The target is a DUF1652 domain-containing protein from Pseudomonas.

Target sequence: MTISLLELRHIIETGFLPLECRCTSTSPNELTVEIINRATGANLMVAGIDVATLGTSRAISEMIGTLRKEFESVAYSDRATHLR

Starting minibinder sequence: SKEKEKRLKELKQELKNLKAKLKFLQSPKGMKEMKKMVAAFEAPIPMSPSMQAFLLQFMKDLIEVEIRQTKEKIAKVEAEINQ

Structure prediction before any mutation:
Amino acid sequence: MTISLLELRHIIETGFLPLECRCTSTSPNELTVEIINRATGANLMVAGIDVATLGTSRAISEMIGTLRKEFESVAYSDRATHLR
Amino acid sequence: SKEKEKRLKELKQELKNLKAKLKFLQSPKGMKEMKKMVAAFEAPIPMSPSMQAFLLQFMKDLIEVEIRQTKEKIAKVEAEINQ
């Protein structure tokens, strides 16, 4: 069973919940992931994600975990200055 | 100082929250809730039995990655508390 690009994009967007994610295709082999927290304005955009590297459930899960960590780093920098 | 006391209190609260998150992720309830969220979001995309099996493995993999990352965060916070 091969995963369609539409299915892959939906899987990725779902895997980021509750964070809002917009996954777009710039070519048949390349995805861009944008992660948004609209309440805080935090945003991370990662382009150049090679679809060929996302052929397994684990590969997709690892990519999501990596991007979540990157997003937390961006959000942490913003949050550290306003804690009471 | 008061700033060090405040930071230590925040770190201990964060540690408590991380340990609770880890316990949730390792429980059958955490997996069940994740499956519910994915099922609720799938409505516009047709799902074959093979795709459903793939999604279950994907959710298991997501949980395992989140567990690993949570354990790493716990270790970092504990090290910072013990400085």
């Amino acid at each position: 069973m091969t995963i369609s690009l539409l299915e892959l994009r939906h899987i990725i967007e779902t895997g980021f919940l509750p964070l809002e994610c917009r996954c777009t295709s710039t070519s048949p082999n390349e995805l861009t992931v944008e992660i948004i927290n609209r309440a805080t304005g935090a945003n991370l955009m990662v382009a150049g994600i090679d679809v060929a590297t996302l052929g397994t459930s684990r590969a997709i899960s690892e990519m999501i975990g990596t991007l979540r960590k990157e997003f937390e780093s961006v959000a942490y920098s913003d949050r550290a200055t306003h804690l009471r | 100082s008061k700033e060090k006391e405040k930071r230590l209190k925040e770190l201990k609260q964060e540690l408590k929250n991380l340990k609770a998150k880890l316990k949730f992720l390792q429980s059958p309830k955490g997996m069940k809730e994740m499956k519910k969220m994915v099922a609720a979001f799938e409505a516009p995309i047709p799902m074959s039995p093979s795709m459903q099996a793939f999604l279950l493995q994907f959710m298991k993999d997501l949980i395992e990655v989140e567990i690993r990352q949570t354990k790493e965060k716990i270790a970092k916070v504990e090290a910072e508390i013990n400085q």

All structures and outcomes described here come from computation, with no laboratory measurement behind them.

Trial 1 makes the edit Val38→Asp in the binder's second helix, and predicted binding is about the same. Valine rests against the target's Thr14, whereas aspartate finds no lasting partner. The binder's Phe41 meanwhile picks up the target's Ile11. The valine contact seems dispensable, and the starting design remains the current lead.

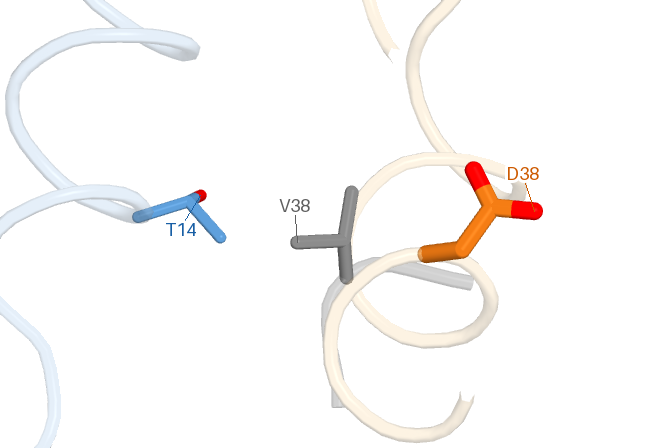
Val38→Asp beside the target's Thr14, with the old side chain in gray, the new one in orange and the target residue in blue. Only one of the repeated predictions is pictured each time, with dashes for its possible hydrogen bonds; only those that persist from model to model count as bonds in the text.

Trial 2, Phe58→His in the third helix, gives a large predicted loss. Phenylalanine lies among the target's Ile11, Gly15, Ile60, Ser61 and Ile64. Histidine adds a hydrogen bond to Ser61 but lets go of Gly15 and Ile64, and the salt bridge from the binder's Asp61 to the target's Arg58 also disappears. A smaller, polar ring probably suits this isoleucine-rich patch poorly, even with an extra hydrogen bond.

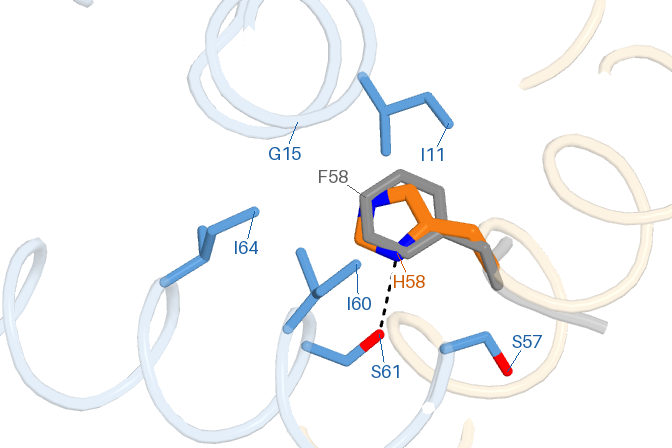
Phe58→His among the target's Ile11, Gly15, Ile60, Ser61 and Ile64.

In trial 3, Glu10→Lys + Val65→Arg, the modelled interaction gets much weaker. Glu10, in the binder's first helix, has no steady hold on the target, while Val65, in the third, sits against the target's Ser61 and Glu62. The variant cannot be placed reliably, so its contacts are unknown. Arginine may be too long for valine's place, but the two edits cannot be judged separately.

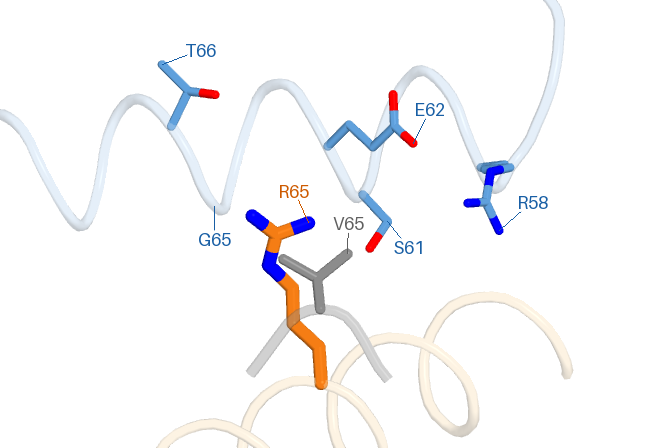
Val65→Arg with the target's Arg58, Ser61, Glu62 and Gly65.

Trial 4, Phe54→Tyr + Leu62→Arg, both in the third helix, is predicted to destabilize the complex greatly. In the current lead, Phe54 nestles among the target's Ile3, Ile11, Thr56, Ser57 and Ile60, and Leu62 meets the target's Ser61 and Ile64. No dependable arrangement emerges for the variant. Both edits bring polar groups to largely nonpolar surroundings, and either could be responsible.

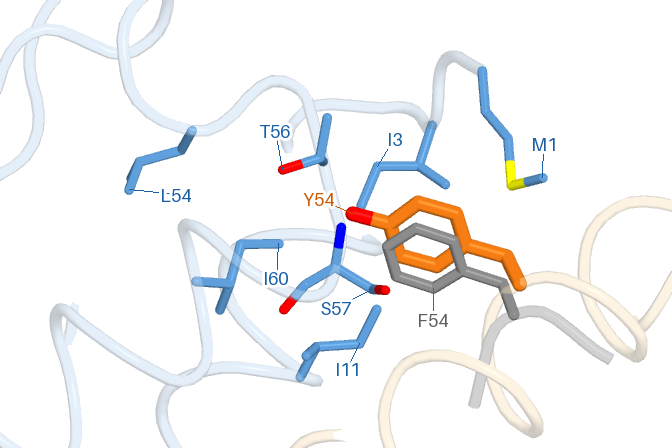
Phe54→Tyr amid the target's Ile3, Ile11, Thr56, Ser57 and Ile60.

With Leu62→Phe in trial 5, predicted binding is weaker. Phenylalanine keeps the backbone hydrogen bond to the target's Ser61 and the contact with Ile64, but no longer packs against Ser61. Some contacts appear elsewhere, yet the binder's Phe58 loses the target's Gly15, and its Gln69 loses a hydrogen bond to the target's Gly65. The rigid ring may be displacing its neighbours, and leucine stays.

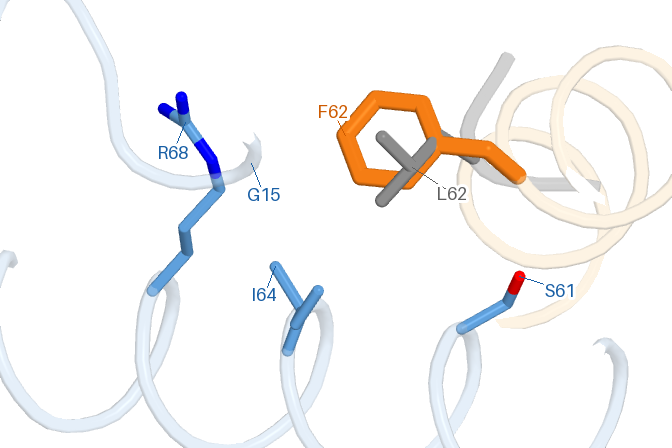
Leu62→Phe near the target's Gly15, Ser61, Ile64 and Arg68.

Trial 6 combines Val38→Glu + Val65→Ser, and the predicted loss is large. The valines cover the target's Thr14 and its Ser61 and Glu62, respectively, and the variant's position is too uncertain to show what replaces those contacts. Because binder position 38 tolerates aspartate, suspicion falls on the small, polar serine, although this pair does not isolate it.

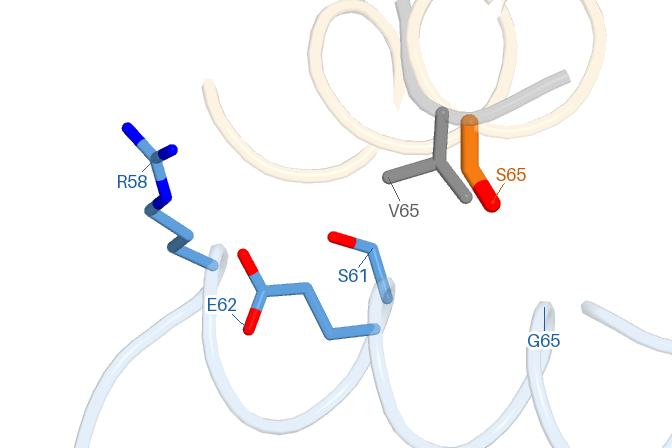
Val65→Ser with the target's Arg58, Ser61, Glu62 and Gly65.

In trial 7, Ile45→Phe in the loop between the binder's second and third helices, the modelled interaction gets stronger. Isoleucine reaches only the target's His10, while phenylalanine lies across both Glu7 and His10. Nearby, the binder's Met51 trades the target's Ile3 for Met1. A broad, flat ring plausibly covers this face of the target helix more fully than a branched side chain. This variant becomes the current lead.

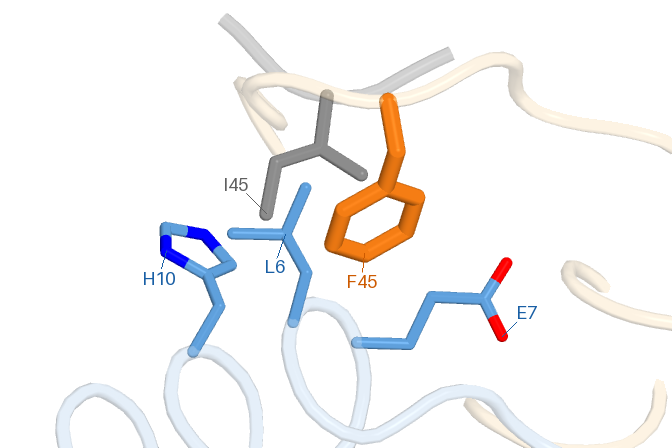
Ile45→Phe beside the target's Leu6, Glu7 and His10.

Trial 8, Val65→Ala + Lys73→Thr in the third helix, makes predicted binding much weaker. Alanine trims the side chain that meets the target's Ser61 and Glu62, and threonine removes the charge that pairs with the target's Glu72. The resulting complex is too uncertain to read. Arginine, serine and alanine at binder position 65 each accompany a large predicted loss, which suggests that valine's size and nonpolar character matter, though each comes with a second edit.

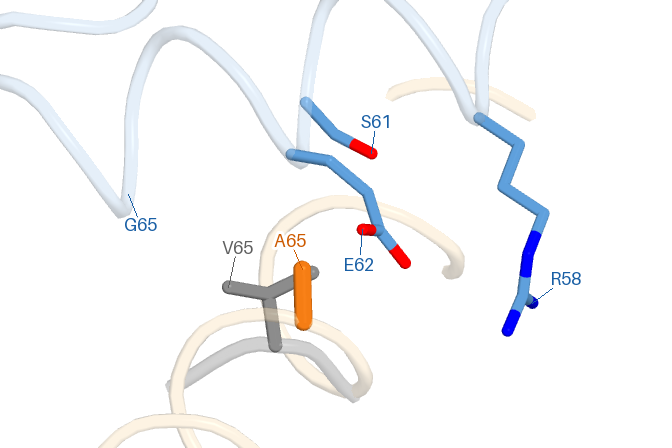
Val65→Ala with the target's Arg58, Ser61, Glu62 and Gly65.

Trial 9 tests Asp61→Thr in the third helix, and the modelled interaction gets far weaker. Aspartate forms hydrogen bonds with the target's Ser57 and the backbone of Arg58, as well as a salt bridge with the Arg58 side chain. Threonine merely rests against the target's Arg58 and Ser61. Its neutral hydroxyl apparently cannot replace a carboxylate, which can accept hydrogen bonds and balance a positive charge at once. Aspartate is retained.

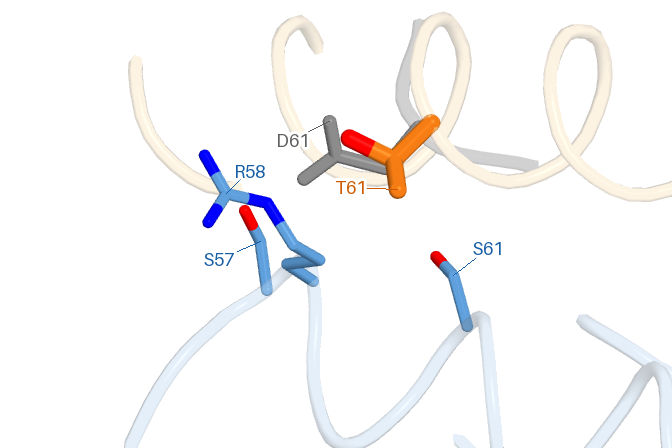
Asp61→Thr next to the target's Ser57, Arg58 and Ser61.

Trial 10, Phe45→Met in the loop, brings a predicted loss. Where the ring lies against the target's Glu7 and His10, methionine only grazes Leu6 and Glu7. Both isoleucine and methionine fall short of phenylalanine here, so the advantage probably comes from the ring's shape more than from hydrophobicity alone. The current lead keeps Phe45.

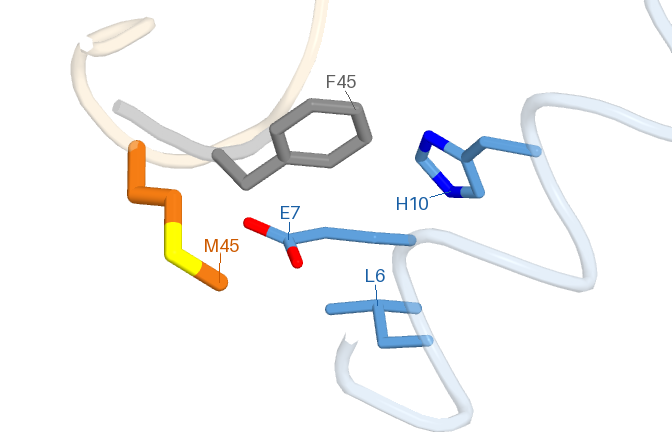
Phe45→Met beside the target's Leu6, Glu7 and His10.

In trial 11, Leu62→Gln leaves predicted binding essentially unchanged. Glutamine still touches the target's Ile64, and it exchanges leucine's contacts with Ser61 for a hydrogen bond to the backbone of the target's Gly15. Taken with the phenylalanine result, this suggests that the position accepts a flexible, neutral polar group more readily than a bulky ring. The edit is not carried forward.

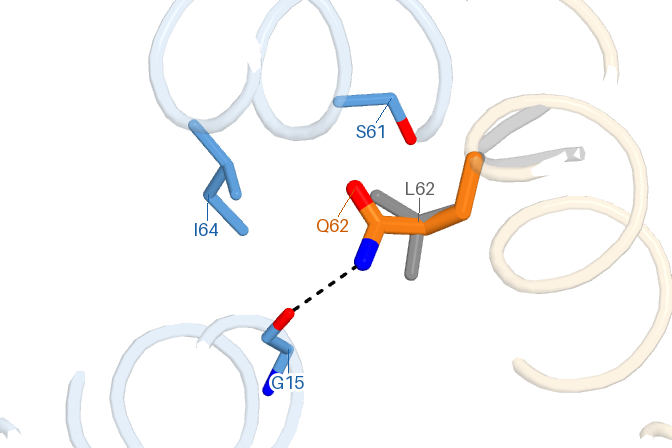
Leu62→Gln near the target's Gly15, Ser61 and Ile64.

Trial 12, Glu66→Met + Gln69→Asn in the third helix, is predicted to stabilize the complex. Glu66 only brushes the target's Arg68 in the current lead, and methionine does the same. Asparagine preserves the hydrogen bond to the target's Gly65 backbone and the contact with Lys69, but stops packing against Gly65. Farther away, the binder's Pro44 and Phe45 gain the target's Leu6, while its Lys73 loses the salt bridge to the target's Glu72. These shifts do not clearly explain the result, and neither edit can take the credit alone. Both enter the current lead.

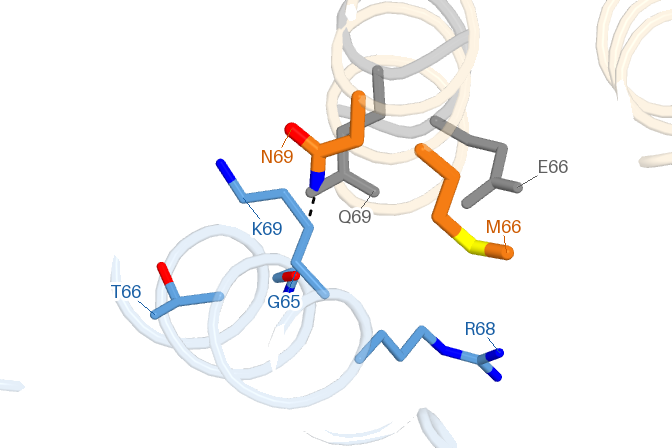
Glu66→Met + Gln69→Asn with the target's Gly65, Thr66, Arg68 and Lys69.

Trial 13 makes the edit Met51→Tyr, early in the third helix, and yields a predicted gain. Methionine touches the target's Met1, Ile3 and Epsilon-free Glu7 without hydrogen bonding. Tyrosine lies against the target's Glu7 and His10, forming hydrogen bonds to the Glu7 backbone and to His10. A ring tipped with a hydroxyl can pack and bond together, which likely outweighs the contacts lost here and at the binder's Pro44 and Phe54. Tyr51 joins the current lead.

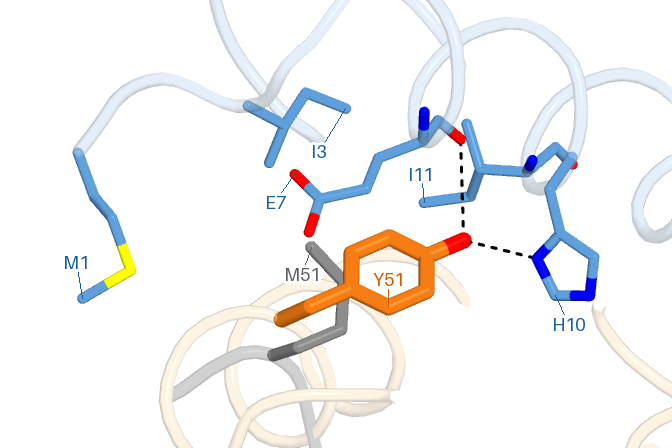
Met51→Tyr among the target's Met1, Ile3, Glu7, His10 and Ile11.

With Met37→Glu in the second helix, trial 14 leaves the modelled interaction about as strong as before. Both side chains lean on Leu17 and Pro18 in a target loop. Glutamate's methylene groups may supply enough nonpolar surface while its charge stays in water. Methionine remains in the current lead.

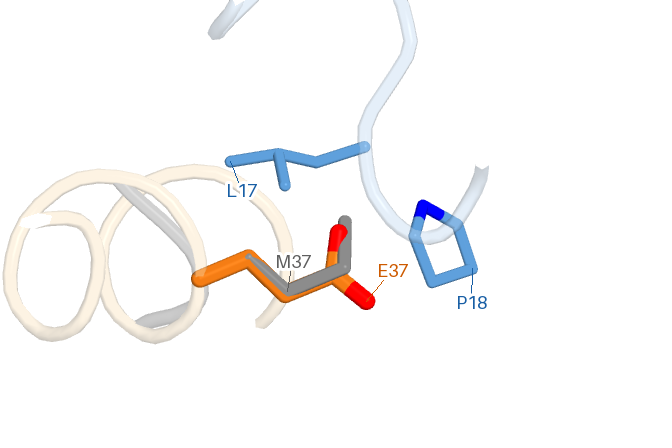
Met37→Glu beside the target's Leu17 and Pro18.

Trial 15, Ser50→Phe near the start of the third helix, produces no clear predicted gain or loss. Serine has no consistent partner, whereas phenylalanine reaches the target's Met1, Thr2 and Ile3, and the binder's Tyr51 gains Ile3 too. Chain ends are often mobile, which may be why covering this one adds so little. The edit is set aside.

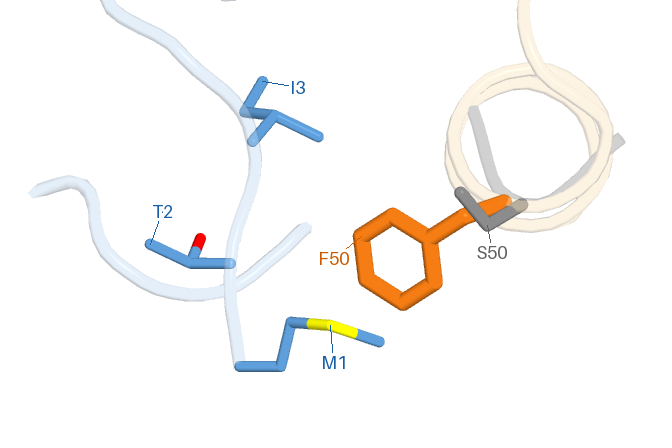
Ser50→Phe with the target's Met1, Thr2 and Ile3.

In trial 16, Ala43→Ser in the binder's loop, predicted binding holds steady. Alanine sits against the target's His10, and serine only skims it. With the binder's Phe41, Phe45 and Tyr51 also around that histidine, this small contact is probably a minor part of the whole. Alanine stays.

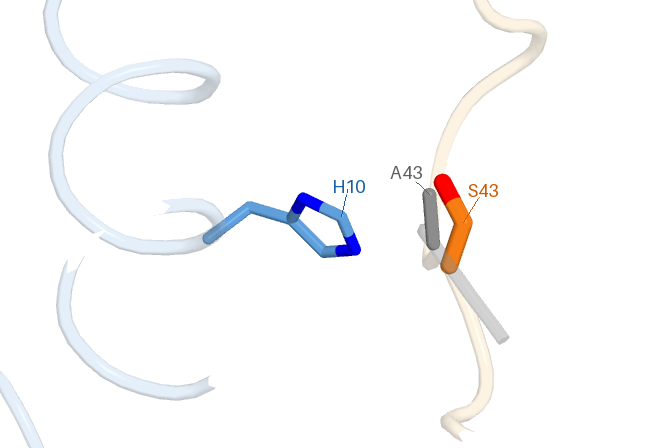
Ala43→Ser next to the target's His10.

Trial 17, Glu64→Phe in the third helix, is predicted neither to stabilize nor to destabilize the complex appreciably. A salt bridge to the target's Arg58 gives way to packing against the same residue, and the binder's Asp61 adds packing against the target's Ser57. Arginine can partner either a carboxylate or an aromatic ring, so the exchange may be roughly even. The current lead retains glutamate.

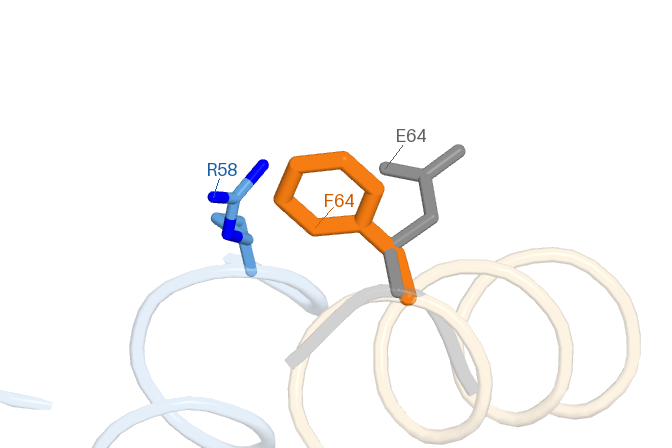
Glu64→Phe beside the target's Arg58.

Trial 18 tests Asn69→Ile, and the modelled interaction changes little. The hydrogen bond to the target's Gly65 backbone disappears, and isoleucine rests against the target's Gly65 and Lys69. Among other shifts, the salt bridge between the binder's Lys73 and the target's Glu72 returns. These contacts may compensate for the missing bond, and the edit is not kept.

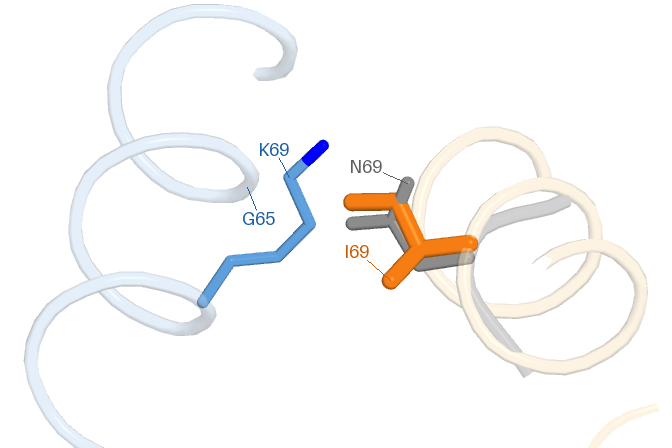
Asn69→Ile with the target's Gly65 and Lys69.

The best design of the series is the one from trial 13, carrying Ile45→Phe + Met51→Tyr + Glu66→Met + Gln69→Asn. Its predicted binding is much stronger than that of the starting design, and its interface is modelled with confidence.

Final sequence: SKEKEKRLKELKQELKNLKAKLKFLQSPKGMKEMKKMVAAFEAPFPMSPSYQAFLLQFMKDLIEVMIRNTKEKIAKVEAEINQ

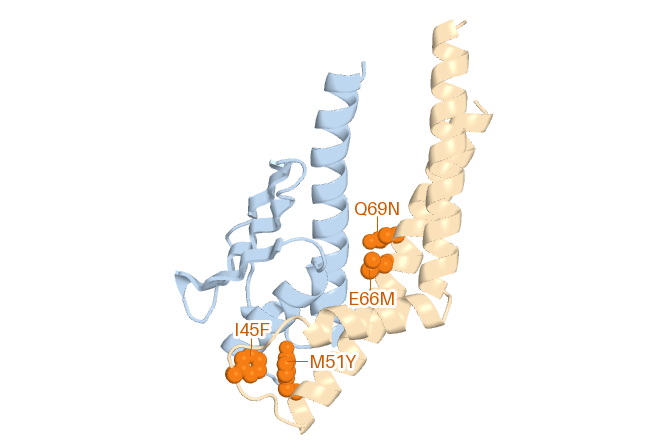
The whole final complex, with the target in pale blue, the binder in pale orange and the side chains that differ from the start as orange spheres.

Against this target, the predictions favor a nonpolar core on the binder's third helix, where Phe54, Leu55, Phe58 and Leu62 together cover the target's Ile3, Ile11, Ile60 and Ile64. The evidence is most direct for phenylalanine at 58, while position 62 accepts leucine or glutamine. Beside this core, they favor aspartate at binder position 61, hydrogen-bonded to the target's Ser57 and Arg58 backbone, and probably valine at 65, against the target's Ser61 and Glu62. Around the target's Glu7 and His10, they favor aromatic side chains: phenylalanine at binder position 45 for packing, and tyrosine at 51 for packing and hydrogen bonds. Methionine at 66 and asparagine at 69 are favored as a pair, although isoleucine serves about equally at 69.

Binder positions 37, 38, 43, 50 and 64 tolerate the single edits tried, with no predicted gain even where contacts are added. The predictions argue against histidine at 58, threonine at 61, phenylalanine at 62 and methionine in place of the ring at 45. With less certainty, because the evidence comes from paired edits, they also argue against replacing the binder's Val65 or combining tyrosine at 54 with arginine at 62.